# Fitting a nanobody to a phosphoesterase surface

How do you cover a greasy patch without stranding the polar groups around it? That is the problem posed by our target, a phosphoesterase from Spirochaetales. A helix offers valine, methionine and leucine side chains, while nearby lie asparagines, acidic residues and exposed backbone, all needing either water or a new partner.

Here is the target sequence: MKFFVLSDIHGSYEDLKRCKEIIDSEDGDGVIICGDYLNHGPRNAIPAGYNPGDCAGLLNSFKDKIISVRGNCDSEVDQMLLEFPVLESHTRLYVFGNGTGAQSPNKRTCMVFIHHGHLFDRESLLKNNPAGTVFIQGHTHVPLLEVQEGSLFFNPGSISIPKTETGKTFGVIETVQSGVRMQLRNLENKILKELVFHPANR

And here is our starting nanobody: DVQLVESGGGLVQPGGSLRLSCAASESSFFIGINAWYRQGPGEQRELVAVITSGGYTKYADSVKGRFTISRDNAKNMVYLLMSNLRPEDTAVYYCNRDHHGPWGQGTQVTVSS

Predicted starting complex, target first:
Amino acid sequence: MKFFVLSDIHGSYEDLKRCKEIIDSEDGDGVIICGDYLNHGPRNAIPAGYNPGDCAGLLNSFKDKIISVRGNCDSEVDQMLLEFPVLESHTRLYVFGNGTGAQSPNKRTCMVFIHHGHLFDRESLLKNNPAGTVFIQGHTHVPLLEVQEGSLFFNPGSISIPKTETGKTFGVIETVQSGVRMQLRNLENKILKELVFHPANR
Amino acid sequence: DVQLVESGGGLVQPGGSLRLSCAASESSFFIGINAWYRQGPGEQRELVAVITSGGYTKYADSVKGRFTISRDNAKNMVYLLMSNLRPEDTAVYYCNRDHHGPWGQGTQVTVSS
């Protein structure tokens, strides 16, 4: 299974369009988006190519592939424009490894806990979820890929409004043997960081 | 800071029409997404219509086909044309970018026979 991971779009149509070109150039099962879809945010500079209407149109054109959560900038206005759910605080995704069907029926590789980052802190996530969980978030506009207490923490950064010299980024999660490969990439589709994570057995 | 002035409300018979106007003290207020809300007596504000800077529009189900949101970039104005008005459209109408404010005083629309 393979998912692209985007976050903190903030209405940047040009950056979203670039990500969509990359997504279309590779076979994948879906796109995880960690919130802040359309509004630039009152404390951010307006990104180049800011066009919330064209962002909404583009996102809606592949809505059936989107796994989504609410960011702090998202409201009923955004939900009226977007044809997929954007007001849920979090969601869970169960991913399955490369077992041949009958050889590994019912065995999942891990649970992925998706949230924006403004409602859940790391301490509460670790206490309330089992070791071997993959946590994916946004909000900070800062890429993150690290293991803590047997769980993986990933932030793809922002595709449009980076807060570090790393620049505009997105992520890829792909199931491998008994784990997941996590990648941070830039908008030139170059891999900036990679980690293979093997969750503890169920 | 930004001042919002809604106008064009009034008393109208069922089936009638009104055109609401929204002006803001800052021309940059209408960059991006703009919306009309309404609030009936004792009710919460509800989202009625949305327009983007590129002209894409969406409507609440209760007003689809009857209301039209539009904008005039030269005048820095957002409008709500309400047609075929019903008694349940009676409310104070507000314009905004989202539900977080700032809010104007609104404009009263009363639909009664």

Numbering runs sequentially along each chain, without an antibody scheme. Every structure and outcome that follows is a computational prediction, judged at the interface, and none is a measurement. We compare each mutant with the parent, meaning the best design so far.

## The hydrophobic patch and its borders

We begin in the binder's CDR2 with V50W/Y56I. Val50 rests against the target's Val77, Met80 and Leu81, and Tyr56 leans on Leu81. In the presence of these replacements, predicted binding appears greatly diminished, so we keep the parent. No reliable pose emerges. Tryptophan may be too large for the valine's space, though the pair cannot tell us which replacement is responsible.

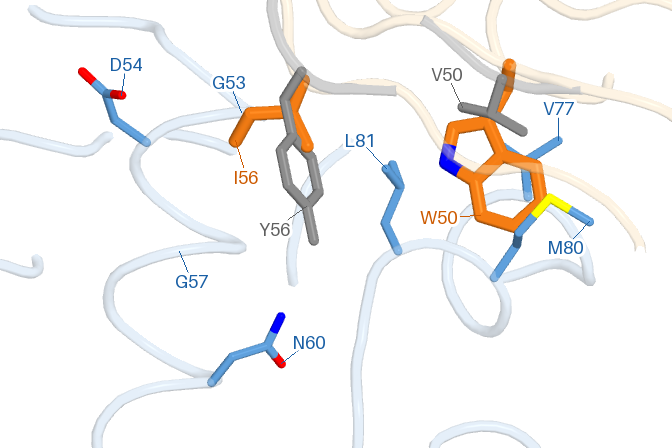
V50W/Y56I is laid onto the parent's pose, with old side chains gray, new ones orange, and target residues, including Val77, Met80 and Leu81, blue. Dashes in these pictures mark polar contacts in a single prediction; the text goes by what most predictions agree on, which may be fewer bonds.

Next comes I33K/T52L. Ile33, in CDR1, touches the target's Leu38, Pro52, Val77 and Leu81, while Thr52, in CDR2, meets Gly53 and Leu81. The prediction classes this mutant as strongly affinity-reducing, and we discard it. The binder finds no convincing placement. Burying a charge among hydrocarbons is a plausible cause, although the larger leucine could contribute.

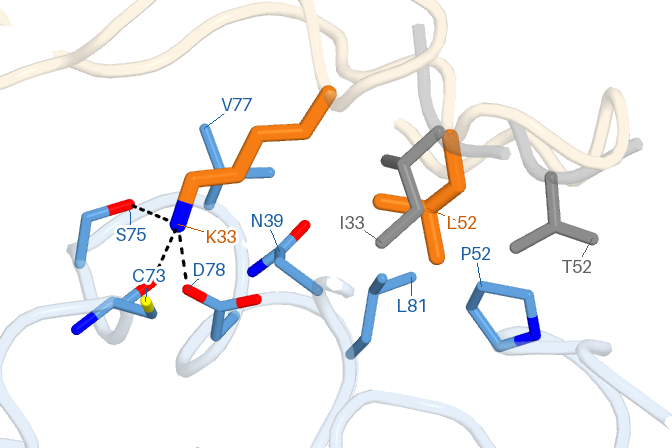
I33K/T52L is shown with target residues including Pro52, Val77 and Leu81.

Now take D98S in CDR3, where the aspartate grazes the target's Asn39, Ser75 and Val77. The bottom line is improved predicted binding, and this becomes the parent. Ser98 makes no lasting target contact, so the gain may come from no longer drawing a poorly paired charge out of water.

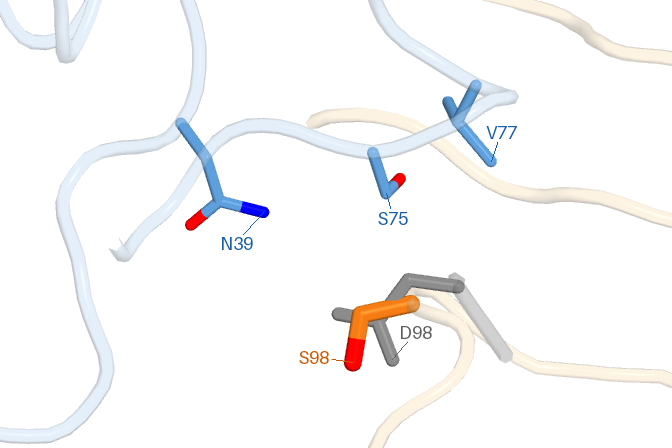
D98S appears beside the target's Asn39, Ser75 and Val77.

G32Y/K58E changes two loops. Gly32, in CDR1, brushes the target's Tyr50 and Pro52, and Lys58, in CDR2, lies against Met80 and Leu81. For this mutant, computed affinity declines sharply, and the parent stays. We have no trustworthy pose to inspect. Tyrosine might crowd its neighbors, or glutamate might repel the target's Glu83, which forms a salt bridge with Lys58 in the starting design.

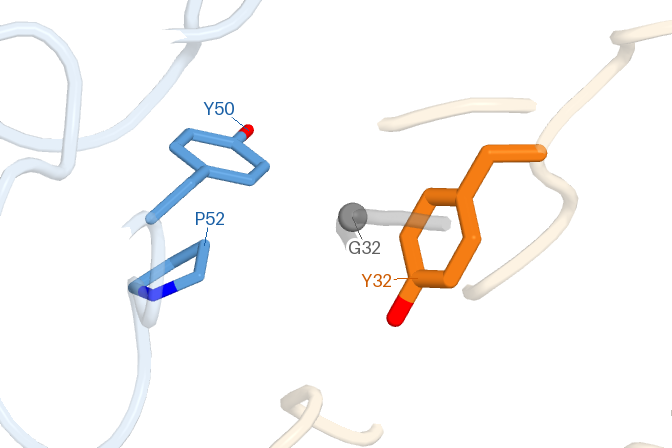
G32Y is laid onto the parent's pose near the target's Tyr50 and Pro52.

What about N34M? Asn34 belongs to CDR1 and has no persistent contact with the target. Relative to the parent, predicted affinity decreases, so asparagine remains. Met34 does not engage the target either, and the contacts leave this loss unexplained.

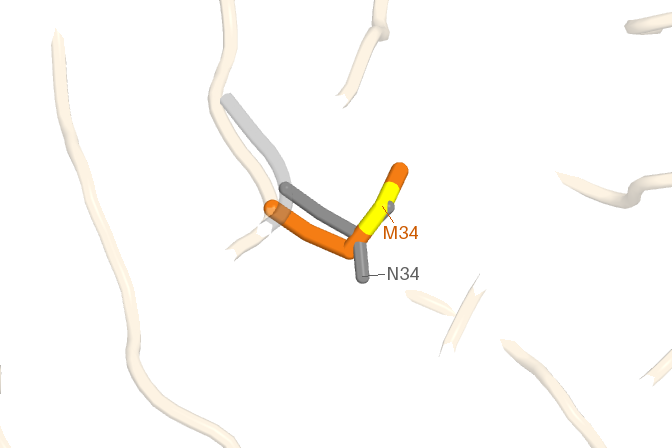
N34M is shown with no target residue close enough to draw.

In A35D/H100F, we replace a CDR1 alanine that skims the target's Val77 and a CDR3 histidine that just reaches its Asn72. With these replacements present, modelled binding appears diminished, and neither is kept. Yet Asp35 now presses on Val77, Phe100 meets Asn39, Pro42 and Cys73, and the binder's Ser98 and His99 gain hydrogen bonds to Asn39 and Ser75, respectively. Perhaps the cost of putting a carboxylate against valine outweighs all of that.

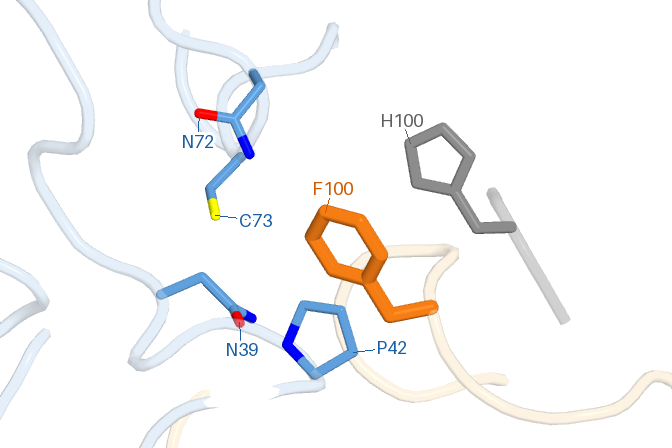
H100F is shown with the parent laid onto the new pose, near the target's Asn39, Pro42, Asn72 and Cys73.

## Alongside the target's Met80 and Leu81

We return to the binder's Lys58, lying across Met80 and Leu81, and try K58H alone. Its predicted classification is strongly affinity-reducing, so lysine stays. The complex has no dependable pose, and this time a single replacement is responsible. A short, rigid ring probably cannot imitate lysine, which can lay its flexible stem on a hydrophobic surface while keeping its charge exposed.

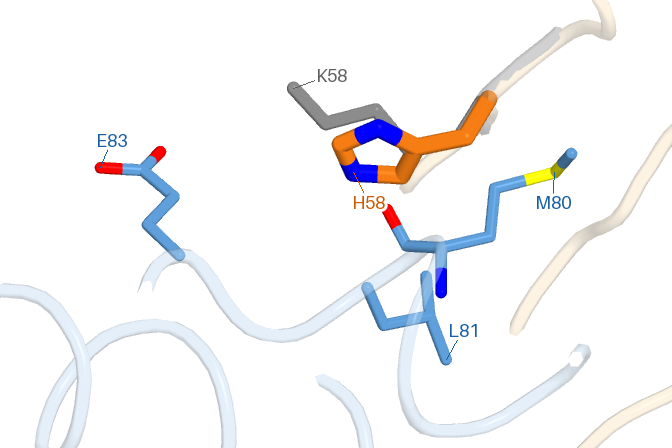
K58H appears with the target's Met80, Leu81 and Glu83.

G32A/K58R puts arginine in place of that same lysine and adds a methyl group where Gly32 brushes the target's Tyr50 and Pro52. The bottom line here is far poorer predicted binding, and we keep the parent. Again, no credible pose appears. Arginine's broad, flat tip may fit badly despite its charge, or the loop may need glycine at position 32. We cannot separate the two.

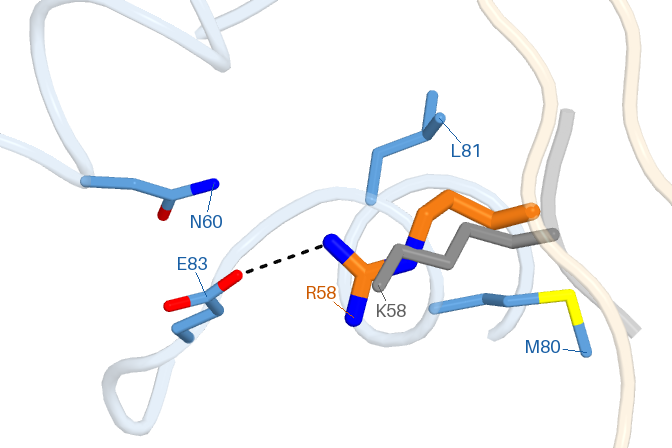
K58R is drawn with the target's Asn60, Met80, Leu81 and Glu83.

Now consider Y56V, which replaces the CDR2 ring resting on the target's Leu81. For this mutant, predicted affinity improves, giving us a new parent. Val56 only grazes Leu81, so extra packing is not the explanation. A compact side chain may simply be easier to accommodate here.

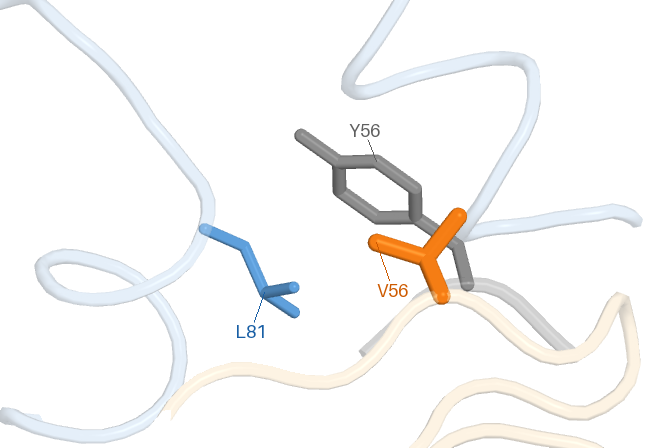
Y56V is shown next to the target's Leu81.

## CDR2 and the helices it faces

G54N adds a side chain where the binder's Gly54 has no regular target contact. Against the parent, computed affinity is roughly maintained, and we do not adopt the mutant. Asn54 does touch the target's Gly53 and hydrogen-bond to its Asp54. Presumably that bond only repays the cost of displacing water.

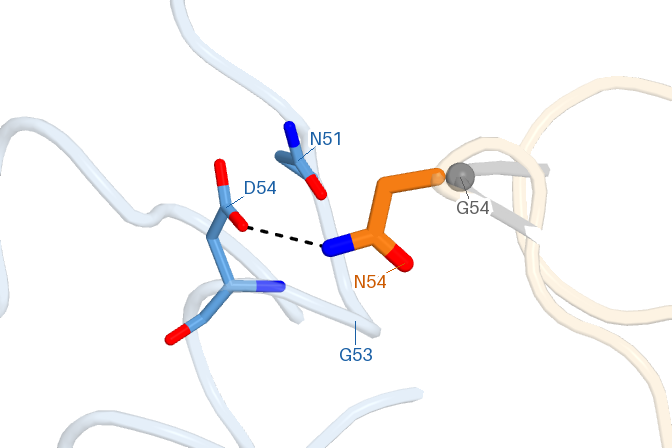
G54N appears with the target's Asn51, Gly53 and Asp54.

V50I adds one carbon to the binder's valine that sits on Val77, Met80 and Leu81. In its presence, predicted binding appears diminished, so we retain valine. Ile50 touches the very same residues. Taken with the earlier tryptophan mutant, this suggests a space that valine already fills.

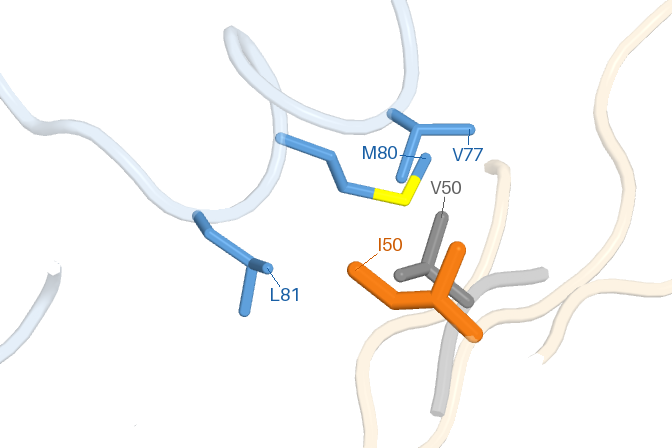
V50I is drawn against the target's Val77, Met80 and Leu81.

Next is S53D/G54N, at neighboring CDR2 positions that make no consistent target contact in the parent. This mutant is classed as affinity-enhancing in the prediction, and both replacements go forward. Asp53 nestles against the target's Asn51 and Pro52 and hydrogen-bonds to the backbone of Gly53. Asn54 again touches Gly53 and bonds to Asp54.

Because G54N alone is neutral in the same parent, we can credit Asp53, at least in the company of Asn54. Backbone amides near the start of a helix often lack partners, which probably makes this a good home for a carboxylate.

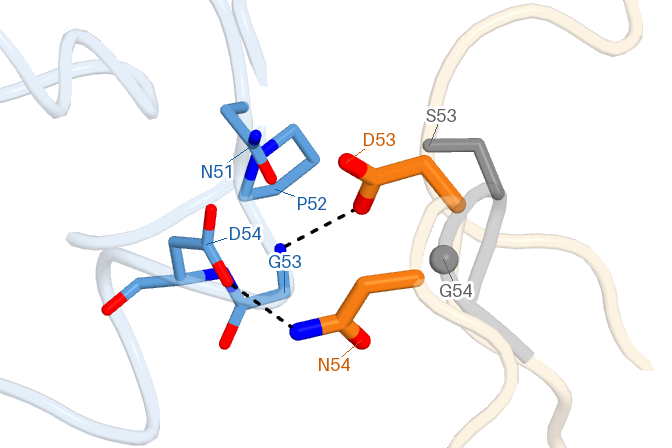
S53D/G54N is shown with the target's Asn51, Pro52, Gly53 and Asp54.

A35V/N54K enlarges the alanine skimming the target's Val77 and replaces the asparagine that meets its Gly53 and Asp54. The bottom line is that predicted binding is essentially unaffected, and the parent stands. Val35 packs against Val77, Lys54 touches Gly53 and forms a salt bridge with Asp54, and the binder's Tyr37 gains a hydrogen bond to Glu76. These interactions may add little over what water supplies, or the replacements may offset each other.

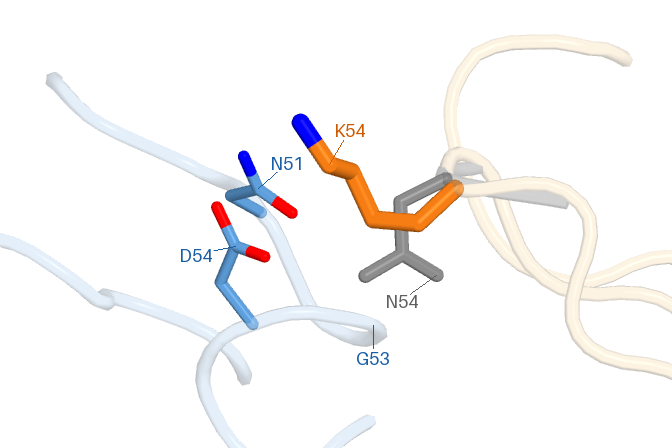
N54K appears beside the target's Asn51, Gly53 and Asp54.

## The loops around the rim

F29Y/G101E alters CDR1 and CDR3, at positions that have no sustained contact with the target. For this mutant, modelled affinity improves, and it becomes the parent. Neither new side chain engages the target steadily. Elsewhere, though, the binder's His99 gains contact with Cys73 and His100 with Pro42, while Ile31 leaves the target's Tyr50. The loops seem to settle differently, but we cannot assign that to either replacement.

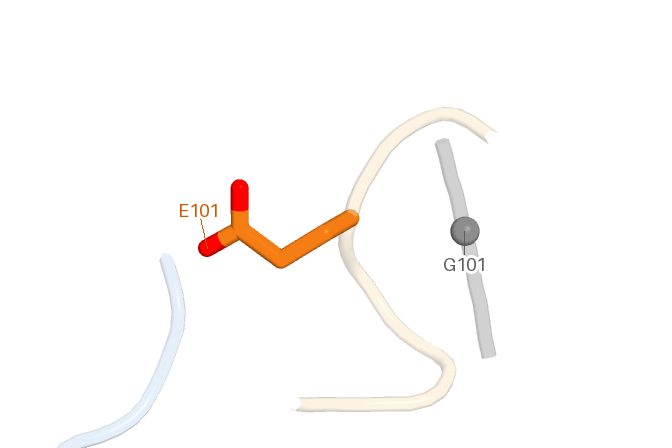
G101E is shown with no target residue near enough to draw.

With N54Y/Y59I we are back in CDR2. Asn54 touches the target's Gly53 and bonds to Asp54, while Tyr59 lightly brushes Met80. Compared with the parent, predicted affinity decreases steeply, and we drop the mutant. Ile59 still only brushes Met80, and Tyr54 now lies against Asn51. The binder's Asp53 loses both Asn51 and its bond to Gly53, and His100 loses Pro42, although Ile31 regains Tyr50. The bulky ring may be displacing Asp53.

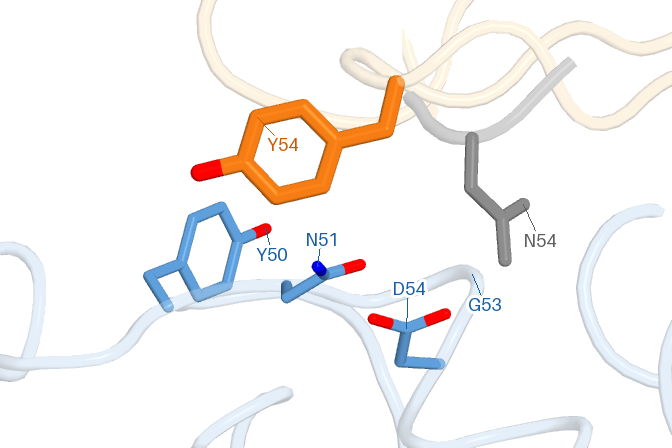
N54Y is drawn with the target's Tyr50, Asn51, Gly53 and Asp54.

I31V/N54P shortens a CDR1 isoleucine, now resting on the target's Ile46, and swaps that same hydrogen-bonding asparagine for proline. With this pair present, computed binding appears greatly diminished, so the parent remains. Val31 keeps Ile46, and Pro54 touches Gly53 but has no bond to Asp54. The binder's Asp53 leaves Asn51 and Pro52, trading its earlier bond to Gly53 for one between backbones. Proline plausibly reshapes the loop, though I31V may share the blame.

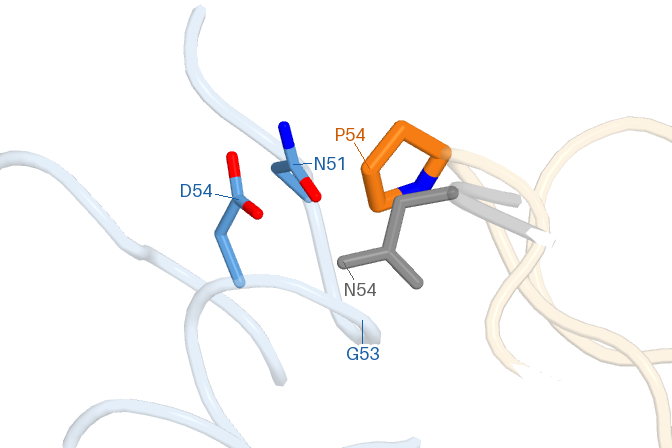
N54P appears with the target's Asn51, Gly53 and Asp54.

T52S removes a methyl group from the CDR2 threonine that contacts the target's Gly53 and Leu81. The predicted classification is affinity-neutral, and we keep threonine. Ser52 holds on to Leu81 but loses Gly53, while the binder's Asn54 gains a hydrogen bond to that glycine's backbone. The gain may balance the loss.

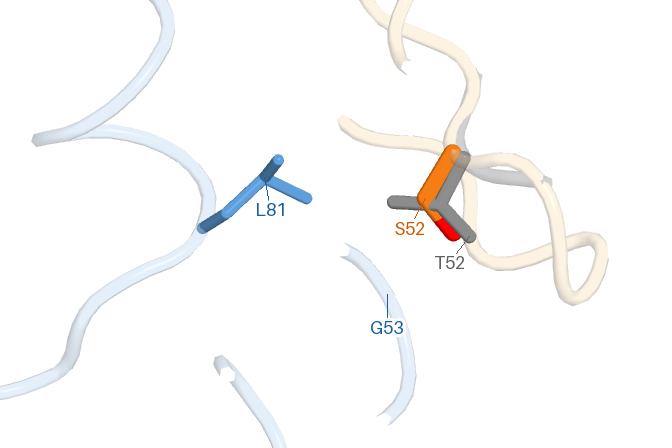
T52S is shown beside the target's Gly53 and Leu81.

## The interface as a whole

Our best design carries F29Y/S53D/G54N/Y56V/D98S/G101E. It is predicted to bind far better than the starting nanobody, and its interface is modelled with confidence.

Here is its sequence: DVQLVESGGGLVQPGGSLRLSCAASESSYFIGINAWYRQGPGEQRELVAVITDNGVTKYADSVKGRFTISRDNAKNMVYLLMSNLRPEDTAVYYCNRSHHEPWGQGTQVTVSS

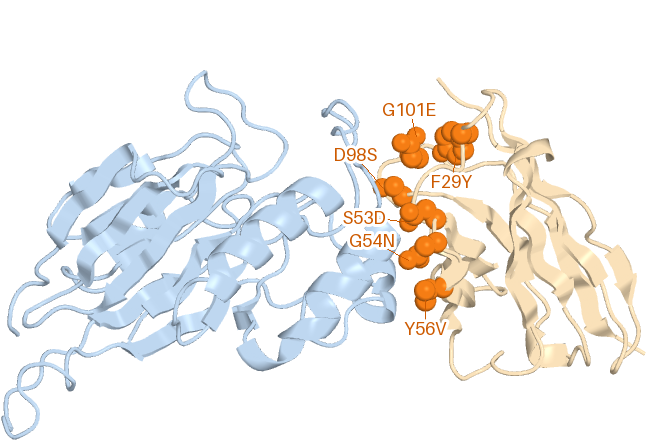
The final complex shows the target in pale blue and the binder in pale orange, with side chains that differ from the start as orange spheres.

So what does this target want? The predictions favor a closely fitted, largely hydrophobic center, with the binder's Ile33, Leu47, Val50 and Thr52 covering the patch around Val77, Met80 and Leu81. They prefer valine to larger side chains at position 50, accept threonine or serine at 52, choose valine over tyrosine at 56, and support keeping lysine at 58.

At the edge, they favor aspartate at binder position 53, bonded to the backbone of the target's Gly53, with a polar neighbor such as asparagine at 54. In CDR3, they favor a small, neutral serine at 98, in a design where His99 and His100 lie against the target's loops around Cys73.

They discourage methionine at binder position 34. More tentatively, since the evidence comes from paired replacements, they argue against charges at 33 or 35, a side chain at 32, and tyrosine or proline at 54. Overall, the predictions favor a snug center and well-placed polar groups over simply adding contacts.